# Fitting a nanobody to a MerR-type domain from Hahella

This site on a MerR-type helix-turn-helix domain protein from Hahella poses a mixed chemical problem. Its helices carry arginines and lysines among hydrophobic side chains, while an N-terminal strand offers backbone hydrogen bonds. Burying any of these polar groups costs it contact with water, which a binder has to repay.

Target: MAREIKIDVTYSFTLGELSDRAGVSPDFILELVDLGVLEPTRKDKVLIFESRSLARLQRARRLQRDLDVNLPGIAMCLDLLDEIKQLRWEIDNLRRLHKSEFEE

Starting nanobody: DVQLQESGGGLVQAGGSLRLSCAASGSELIVYDTGWWRQAPGKEREFVARILVDGTAQLADSVKGRFTISIDSAENTLALQMNRLKPEDTAVYYCFADDDRRYWGQGTQVTVSS

Modelled complex:
Amino acid sequence: MAREIKIDVTYSFTLGELSDRAGVSPDFILELVDLGVLEPTRKDKVLIFESRSLARLQRARRLQRDLDVNLPGIAMCLDLLDEIKQLRWEIDNLRRLHKSEFEE
Amino acid sequence: DVQLQESGGGLVQAGGSLRLSCAASGSELIVYDTGWWRQAPGKEREFVARILVDGTAQLADSVKGRFTISIDSAENTLALQMNRLKPEDTAVYYCFADDDRRYWGQGTQVTVSS
Repeated sequence: MAREIKIDVTYSFTLGELSDRAGVSPDFILELVDLGVLEPTRKDKVLIFESRSLARLQRARRLQRDLDVNLPGIAMCLDLLDEIKQLRWEIDNLRRLHKSEFEE
Repeated sequence: DVQLQESGGGLVQAGGSLRLSCAASGSELIVYDTGWWRQAPGKEREFVARILVDGTAQLADSVKGRFTISIDSAENTLALQMNRLKPEDTAVYYCFADDDRRYWGQGTQVTVSS
């Protein structure tokens, strides 16, 4: 398995900055926070969102636009998609280990 | 949708270095898991390195200590610094970006001569 190394490539946004960046209303973002889809941190009464929040917000917008799914449905889909990504990675790891056994 | 274009490939002697670059357009790389796969002739494609959206970098054991992956978010580019290259690193290197779909670049050839 590949070793994880943390690097400093993340960005932070206030609610307003995230709203502007993603092209959605602040109310939509706050609904996703209430549903646990987005998990900001709070600094000095200000919500701070990171790159992962922008990524999940954009995926939520695509699901809403393309499938006309309500917000609880979007939350469930995002959780399932995260699990699928994790499983794909586990499969990639198993294939790498299998290849290593045969090729020395 | 994001479009990816690799550059920086070429011919290099064993022990040498190359820096691959992947320019992204249409979307920002920071919202994707992004990285590199490679494929040598007659072989299955092989994972090389990736950066997750949370900033975690992962590298294949075969390249650990020799390759470094990085993002320049201002230029919206992904880079792979390849040091101490070996002939077995010879392959077409593909940039990828991954969310609920996976996007690929066209590939860039890296050839390492002994």

All structures here are modelled, so read every effect on binding as a prediction, not a measurement. Numbering runs sequentially along each chain, with no antibody scheme.

At the start, the nanobody's CDR1 sits by target Tyr11, Arg21, Leu54 and Ala55. CDR2 pairs with the backbone of target Ile5 and Ile7, and CDR3 meets target Arg62. Mutations are always in the nanobody, and each variant is made from, and compared with, the best design so far.

## R50M + D99F + D100E

Predicted affinity is lower. Nanobody Arg50 had rested on target Trp89, and both CDR3 aspartates had formed salt bridges with target Arg62. Phenylalanine removes one of those charges, a possible cost, but the model cannot place this variant reliably.

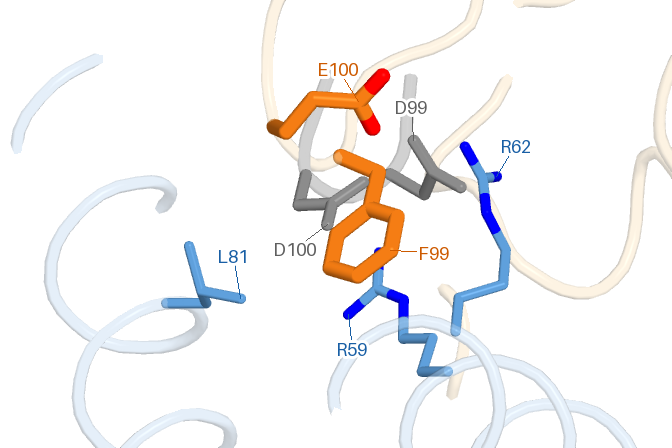
D99F and D100E near target Arg59, Arg62 and Leu81, with old side chains gray, new ones orange and target residues blue. Here and below, any dashes link polar atoms that lie close in one sampled model; the text counts only contacts that most of the models share.

## R50I + Q58L

The modelled interaction gets much weaker. Leucine cannot make the side-chain hydrogen bond from nanobody Gln58 to target Glu4, but with no dependable pose, neither CDR2 mutation can be singled out.

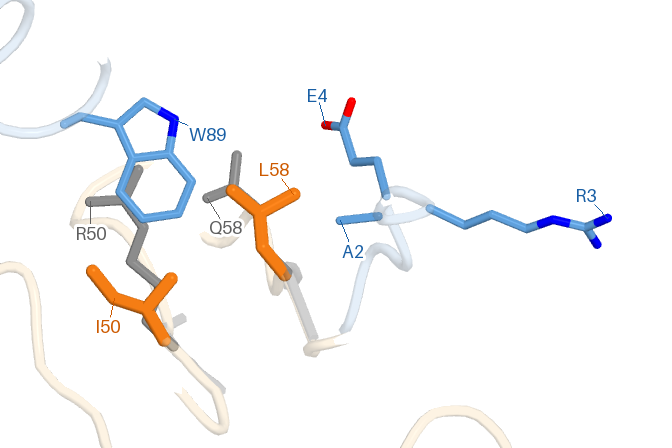
R50I and Q58L with target Ala2, Arg3, Glu4 and Trp89.

## D33E + T56I

This pair is computed to be unfavorable. In CDR1, the longer Glu33 still touches target Lys85 but loses the aspartate's salt bridge. In CDR2, Ile56 only grazes the strand where threonine lay against target Glu4. Either loss could matter.

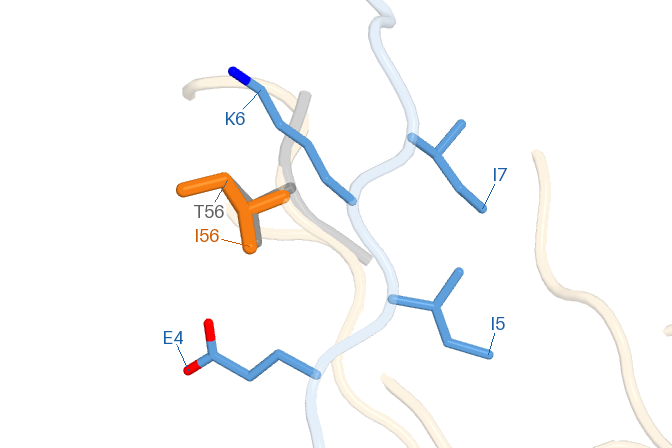
T56I beside target Glu4, Ile5, Lys6 and Ile7.

## V31S + G55S

These mutations are predicted to be deleterious. Nanobody Val31 had covered target Leu54 and Ala55, whereas polar serine reaches only Ala55 and may suit this nonpolar patch less well. Ser55 also loses the backbone hydrogen bond that glycine made with target Ile7.

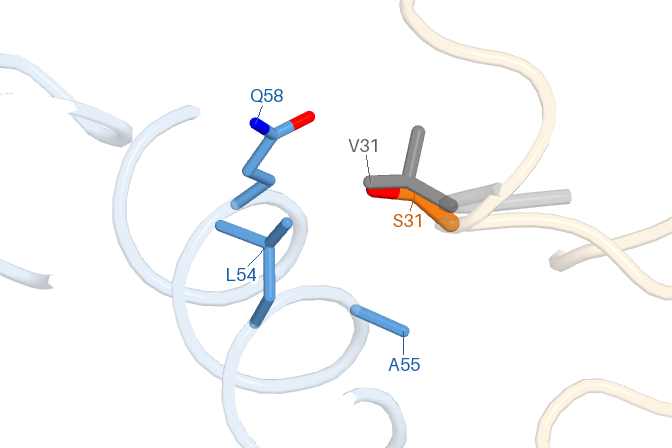
V31S with target Leu54, Ala55 and Gln58.

## V53F + D54T

Predicted affinity is far lower. Nanobody Val53 had nestled against target Ser51 and Arg52, while its neighbor Asp54 hardly met the target. An aromatic ring may be too bulky here, though no reliable pose emerges to show it.

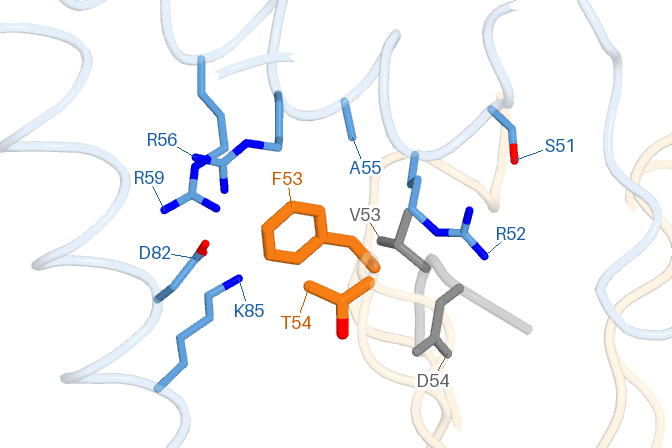
V53F and D54T with target residues including Ser51, Arg52 and Ala55.

## G55M + D98E + R101Y

The modelled interaction gets much stronger, and this becomes the best design so far. Met55 keeps the backbone bond to target Ile7 and adds a flexible, nonpolar side chain against Ile7 and Tyr11. In CDR3, Glu98 settles against target Lys85, which aspartate only brushed.

Tyr101 lies against target Arg62, replacing an arginine that had no stable contact and plausibly easing repulsion on this positive surface. Nanobody Asp100 also gains a salt bridge to target Arg59. The three mutations arrive together, so their shares are unknown.

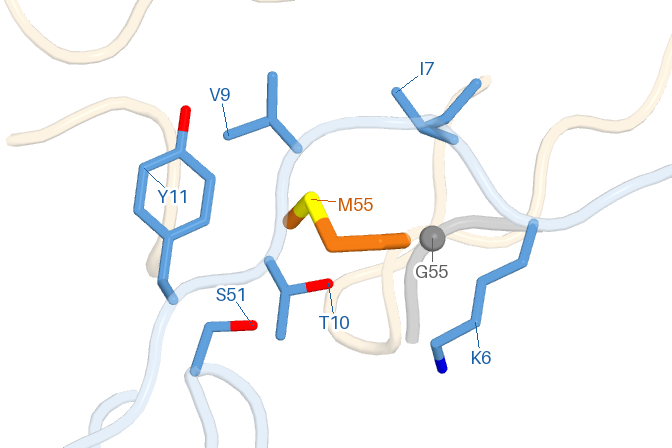
G55M with target residues including Ile7, Val9 and Tyr11.

## Q58N + D100S

Predicted affinity is lower. Nanobody position 58 makes only glancing contact before and after. Ser100 stays on target Leu81 and gains a hydrogen bond to Arg88 through backbone, but forfeits aspartate's salt bridges to Arg59 and Arg62. That lost charge is the likelier cost, and a new bridge from nanobody Glu98 to target Arg88 does not rescue the variant.

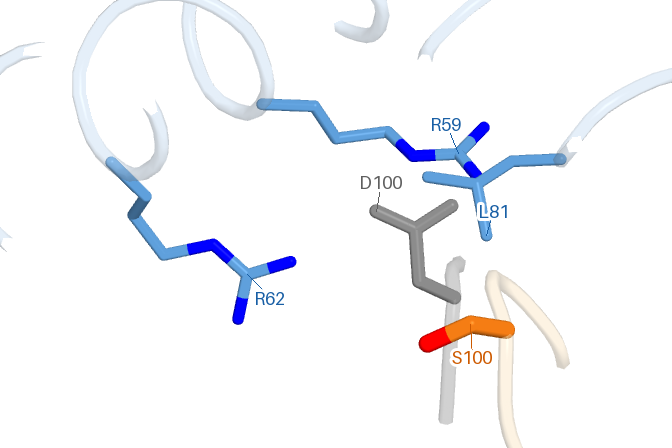
D100S with target Arg59, Arg62 and Leu81.

## V31I + D54V + A57T

This combination is computed to be strongly unfavorable. Ile31 keeps target Leu54 and Ala55 but loses Gln58, Val54 picks up target Arg52, and Thr57 loses alanine's light contact with the strand. The nanobody shifts, and its Met55 no longer hydrogen-bonds to target Ile7. Added bulk at 31 or 57 may be responsible.

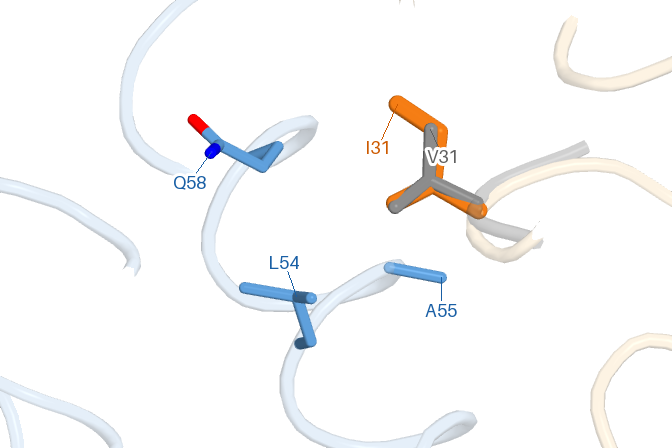
V31I with target Leu54, Ala55 and Gln58.

## T56E + L59I

The pair is predicted to be neutral and is not carried forward. Neither new CDR2 residue holds a stable contact, and the old ones made little or none. Yet the pose moves, and nanobody Met55 loses its bond to target Ile7 and its contact with Tyr11. The contacts do not explain why this costs so little.

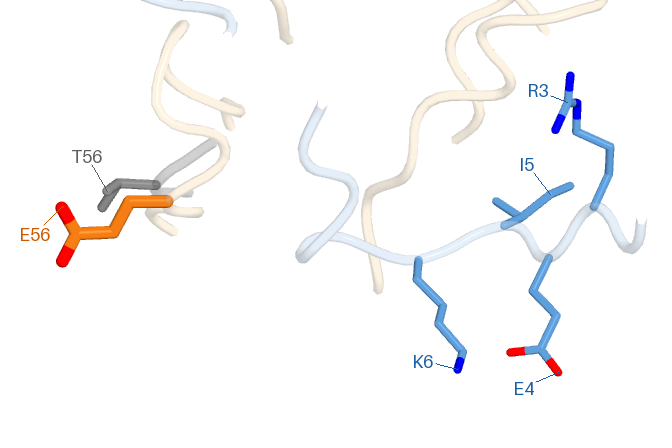
T56E beside target Arg3, Glu4, Ile5 and Lys6.

## E28D + V31A

Predicted affinity is higher, making this the best design so far. Asp28 preserves the salt bridge to target Arg21, and Ala31 still covers target Leu54 and Ala55, though not Gln58. Nanobody Ile30 now reaches target Leu54, and framework Ser73 hydrogen-bonds to target Arg21. The shorter side chains may let CDR1 sit more snugly.

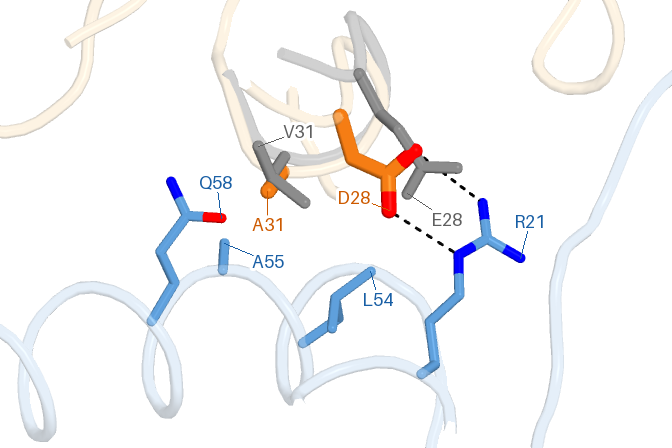
E28D and V31A with target Arg21, Leu54, Ala55 and Gln58.

## Y32I + R50I

The modelled interaction gets stronger, and both mutations join the best design so far. Ile32 has no lasting contact where tyrosine skimmed target Gln58. Ile50 takes arginine's place on target Trp89, offering the ring a compact, uncharged partner. Nanobody Val53 gains a backbone bond to target Arg52.

R50I also appeared in a much poorer variant, so its effect may depend on context, or Q58L may have caused that drop.

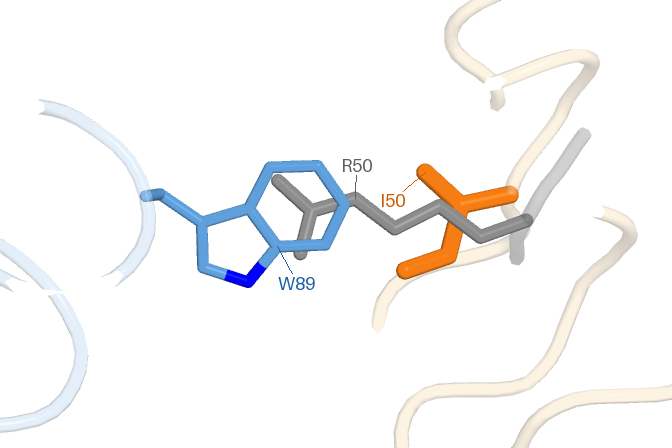
R50I beside target Trp89.

## I50R + M55G

Restoring these two starting residues is predicted to be deleterious. Arg50 still meets target Trp89 and Gly55 still bonds to target Ile7, but methionine's contact with Tyr11 disappears. So do the hydrogen bonds from nanobody Val53 to target Ser51 and Arg52. This supports the two nonpolar side chains as a pair, without separating them.

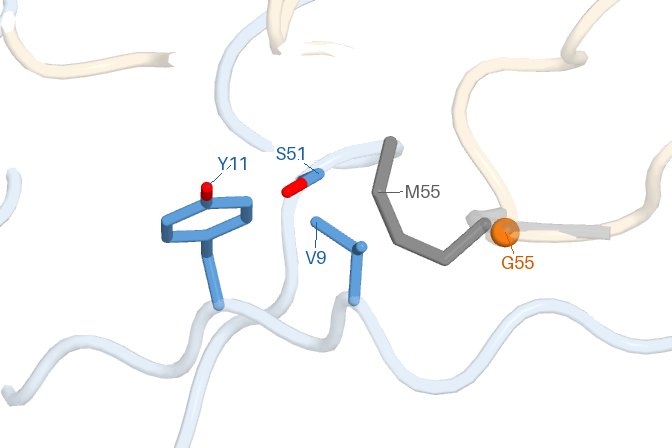
M55G with target Val9, Tyr11 and Ser51.

## A31G + R102K

Predicted affinity is much lower. Glycine removes the methyl group that sat on target Leu54 and Ala55. Lysine keeps the charge of nanobody Arg102, which bridged to target Asp92 and lay along Arg88, but lacks its flat guanidinium group. The pose is too uncertain to tell which matters.

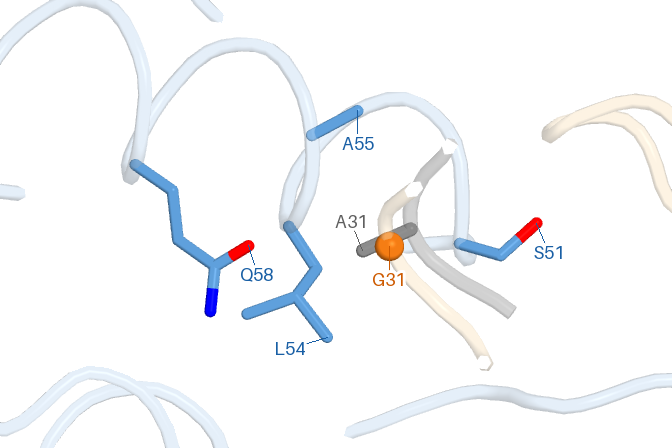
A31G with target Ser51, Leu54, Ala55 and Gln58.

## M55V + A57Y

The modelled interaction gets far weaker. The nanobody shifts, Val55 contacts target Val9 and Thr10 instead of Ile7 and Tyr11, and Tyr57 merely brushes target Lys6. Both positions lose their backbone bonds to the strand, and nanobody Val53 loses its bonds to the helix. A branched residue at 55 or a ring at 57 may obstruct the pairing.

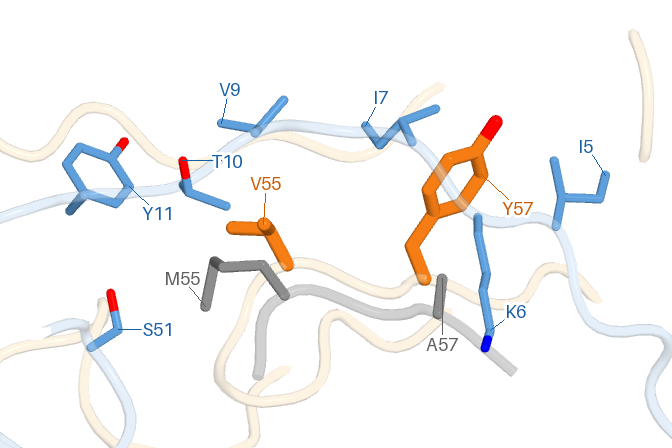
M55V and A57Y with target residues including Ile5, Ile7 and Tyr11.

## T56V + D99F

These changes are computed to be highly unfavorable. Val56 still touches target Glu4 but lacks the hydroxyl that hydrogen-bonded to it. Phe99 spreads over target Gln58, Arg59 and Arg62, giving up the salt bridge to Arg62. Both variants containing D99F fare worse, which suggests that the charge is worth more here than extra packing.

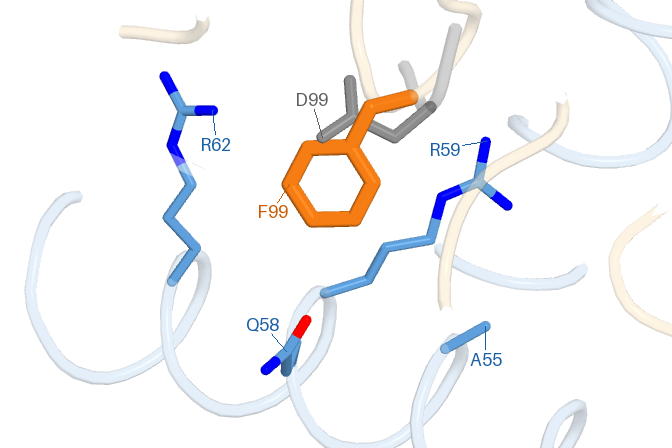
D99F with target Ala55, Gln58, Arg59 and Arg62.

## L59M + R102S

Predicted affinity is far lower. Nanobody position 59 stays marginal, but Ser102 loses arginine's salt bridge to target Asp92 and its contact with Arg88. Framework Trp37 and Phe47 also come off target Trp89. Arg102 may therefore help anchor this edge of the interface.

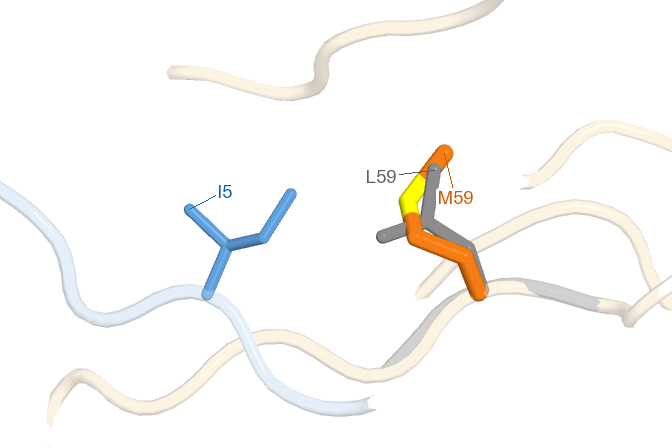
L59M near target Ile5, with the old nanobody laid onto the new pose.

## The best design overall

The Y32I + R50I variant finishes on top, carrying E28D + V31A + Y32I + R50I + G55M + D98E + R101Y. Its predicted affinity is far higher than the starting nanobody's, and its interface is modelled with confidence.

Final nanobody: DVQLQESGGGLVQAGGSLRLSCAASGSDLIAIDTGWWRQAPGKEREFVAIILVDMTAQLADSVKGRFTISIDSAENTLALQMNRLKPEDTAVYYCFAEDDYRYWGQGTQVTVSS

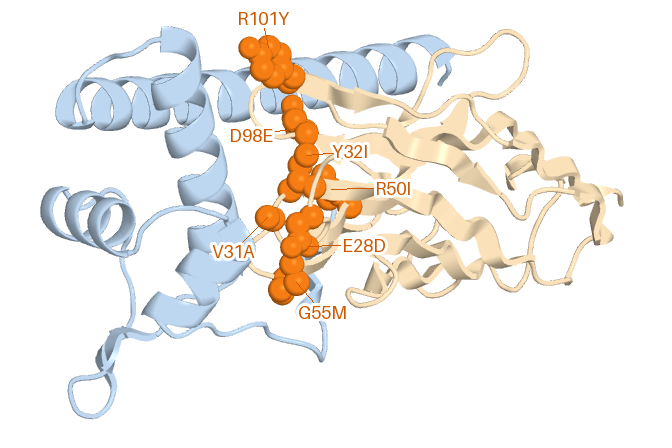
The final complex, with the target pale blue, the nanobody pale orange and side chains that differ from the start as orange spheres.

## What this target wants

The predictions favor a CDR2 whose backbone pairs with target Ile5 and Ile7, with small Ala57, compact Val53 on the helix and Met55 reaching target Tyr11. Target Leu54 and Ala55 suit a small nonpolar partner at nanobody position 31, while target Trp89 is covered by nanobody Trp37, Phe47, Ile50 and Phe96.

Around these contacts, the models favor matched charges. Nanobody Asp28 pairs with target Arg21, Asp33 with Lys85, Glu98 with Arg88, Asp99 and Asp100 with the Arg59/Arg62 patch, and Arg102 with Asp92. Nanobody Tyr101 adds an uncharged ring against target Arg62.

They argue against removing the acids at nanobody positions 99 and 100, replacing Arg102, putting rings at 53 or 57, or making 56 hydrophobic. Every variant changes several residues at once, so each of these preferences remains an inference.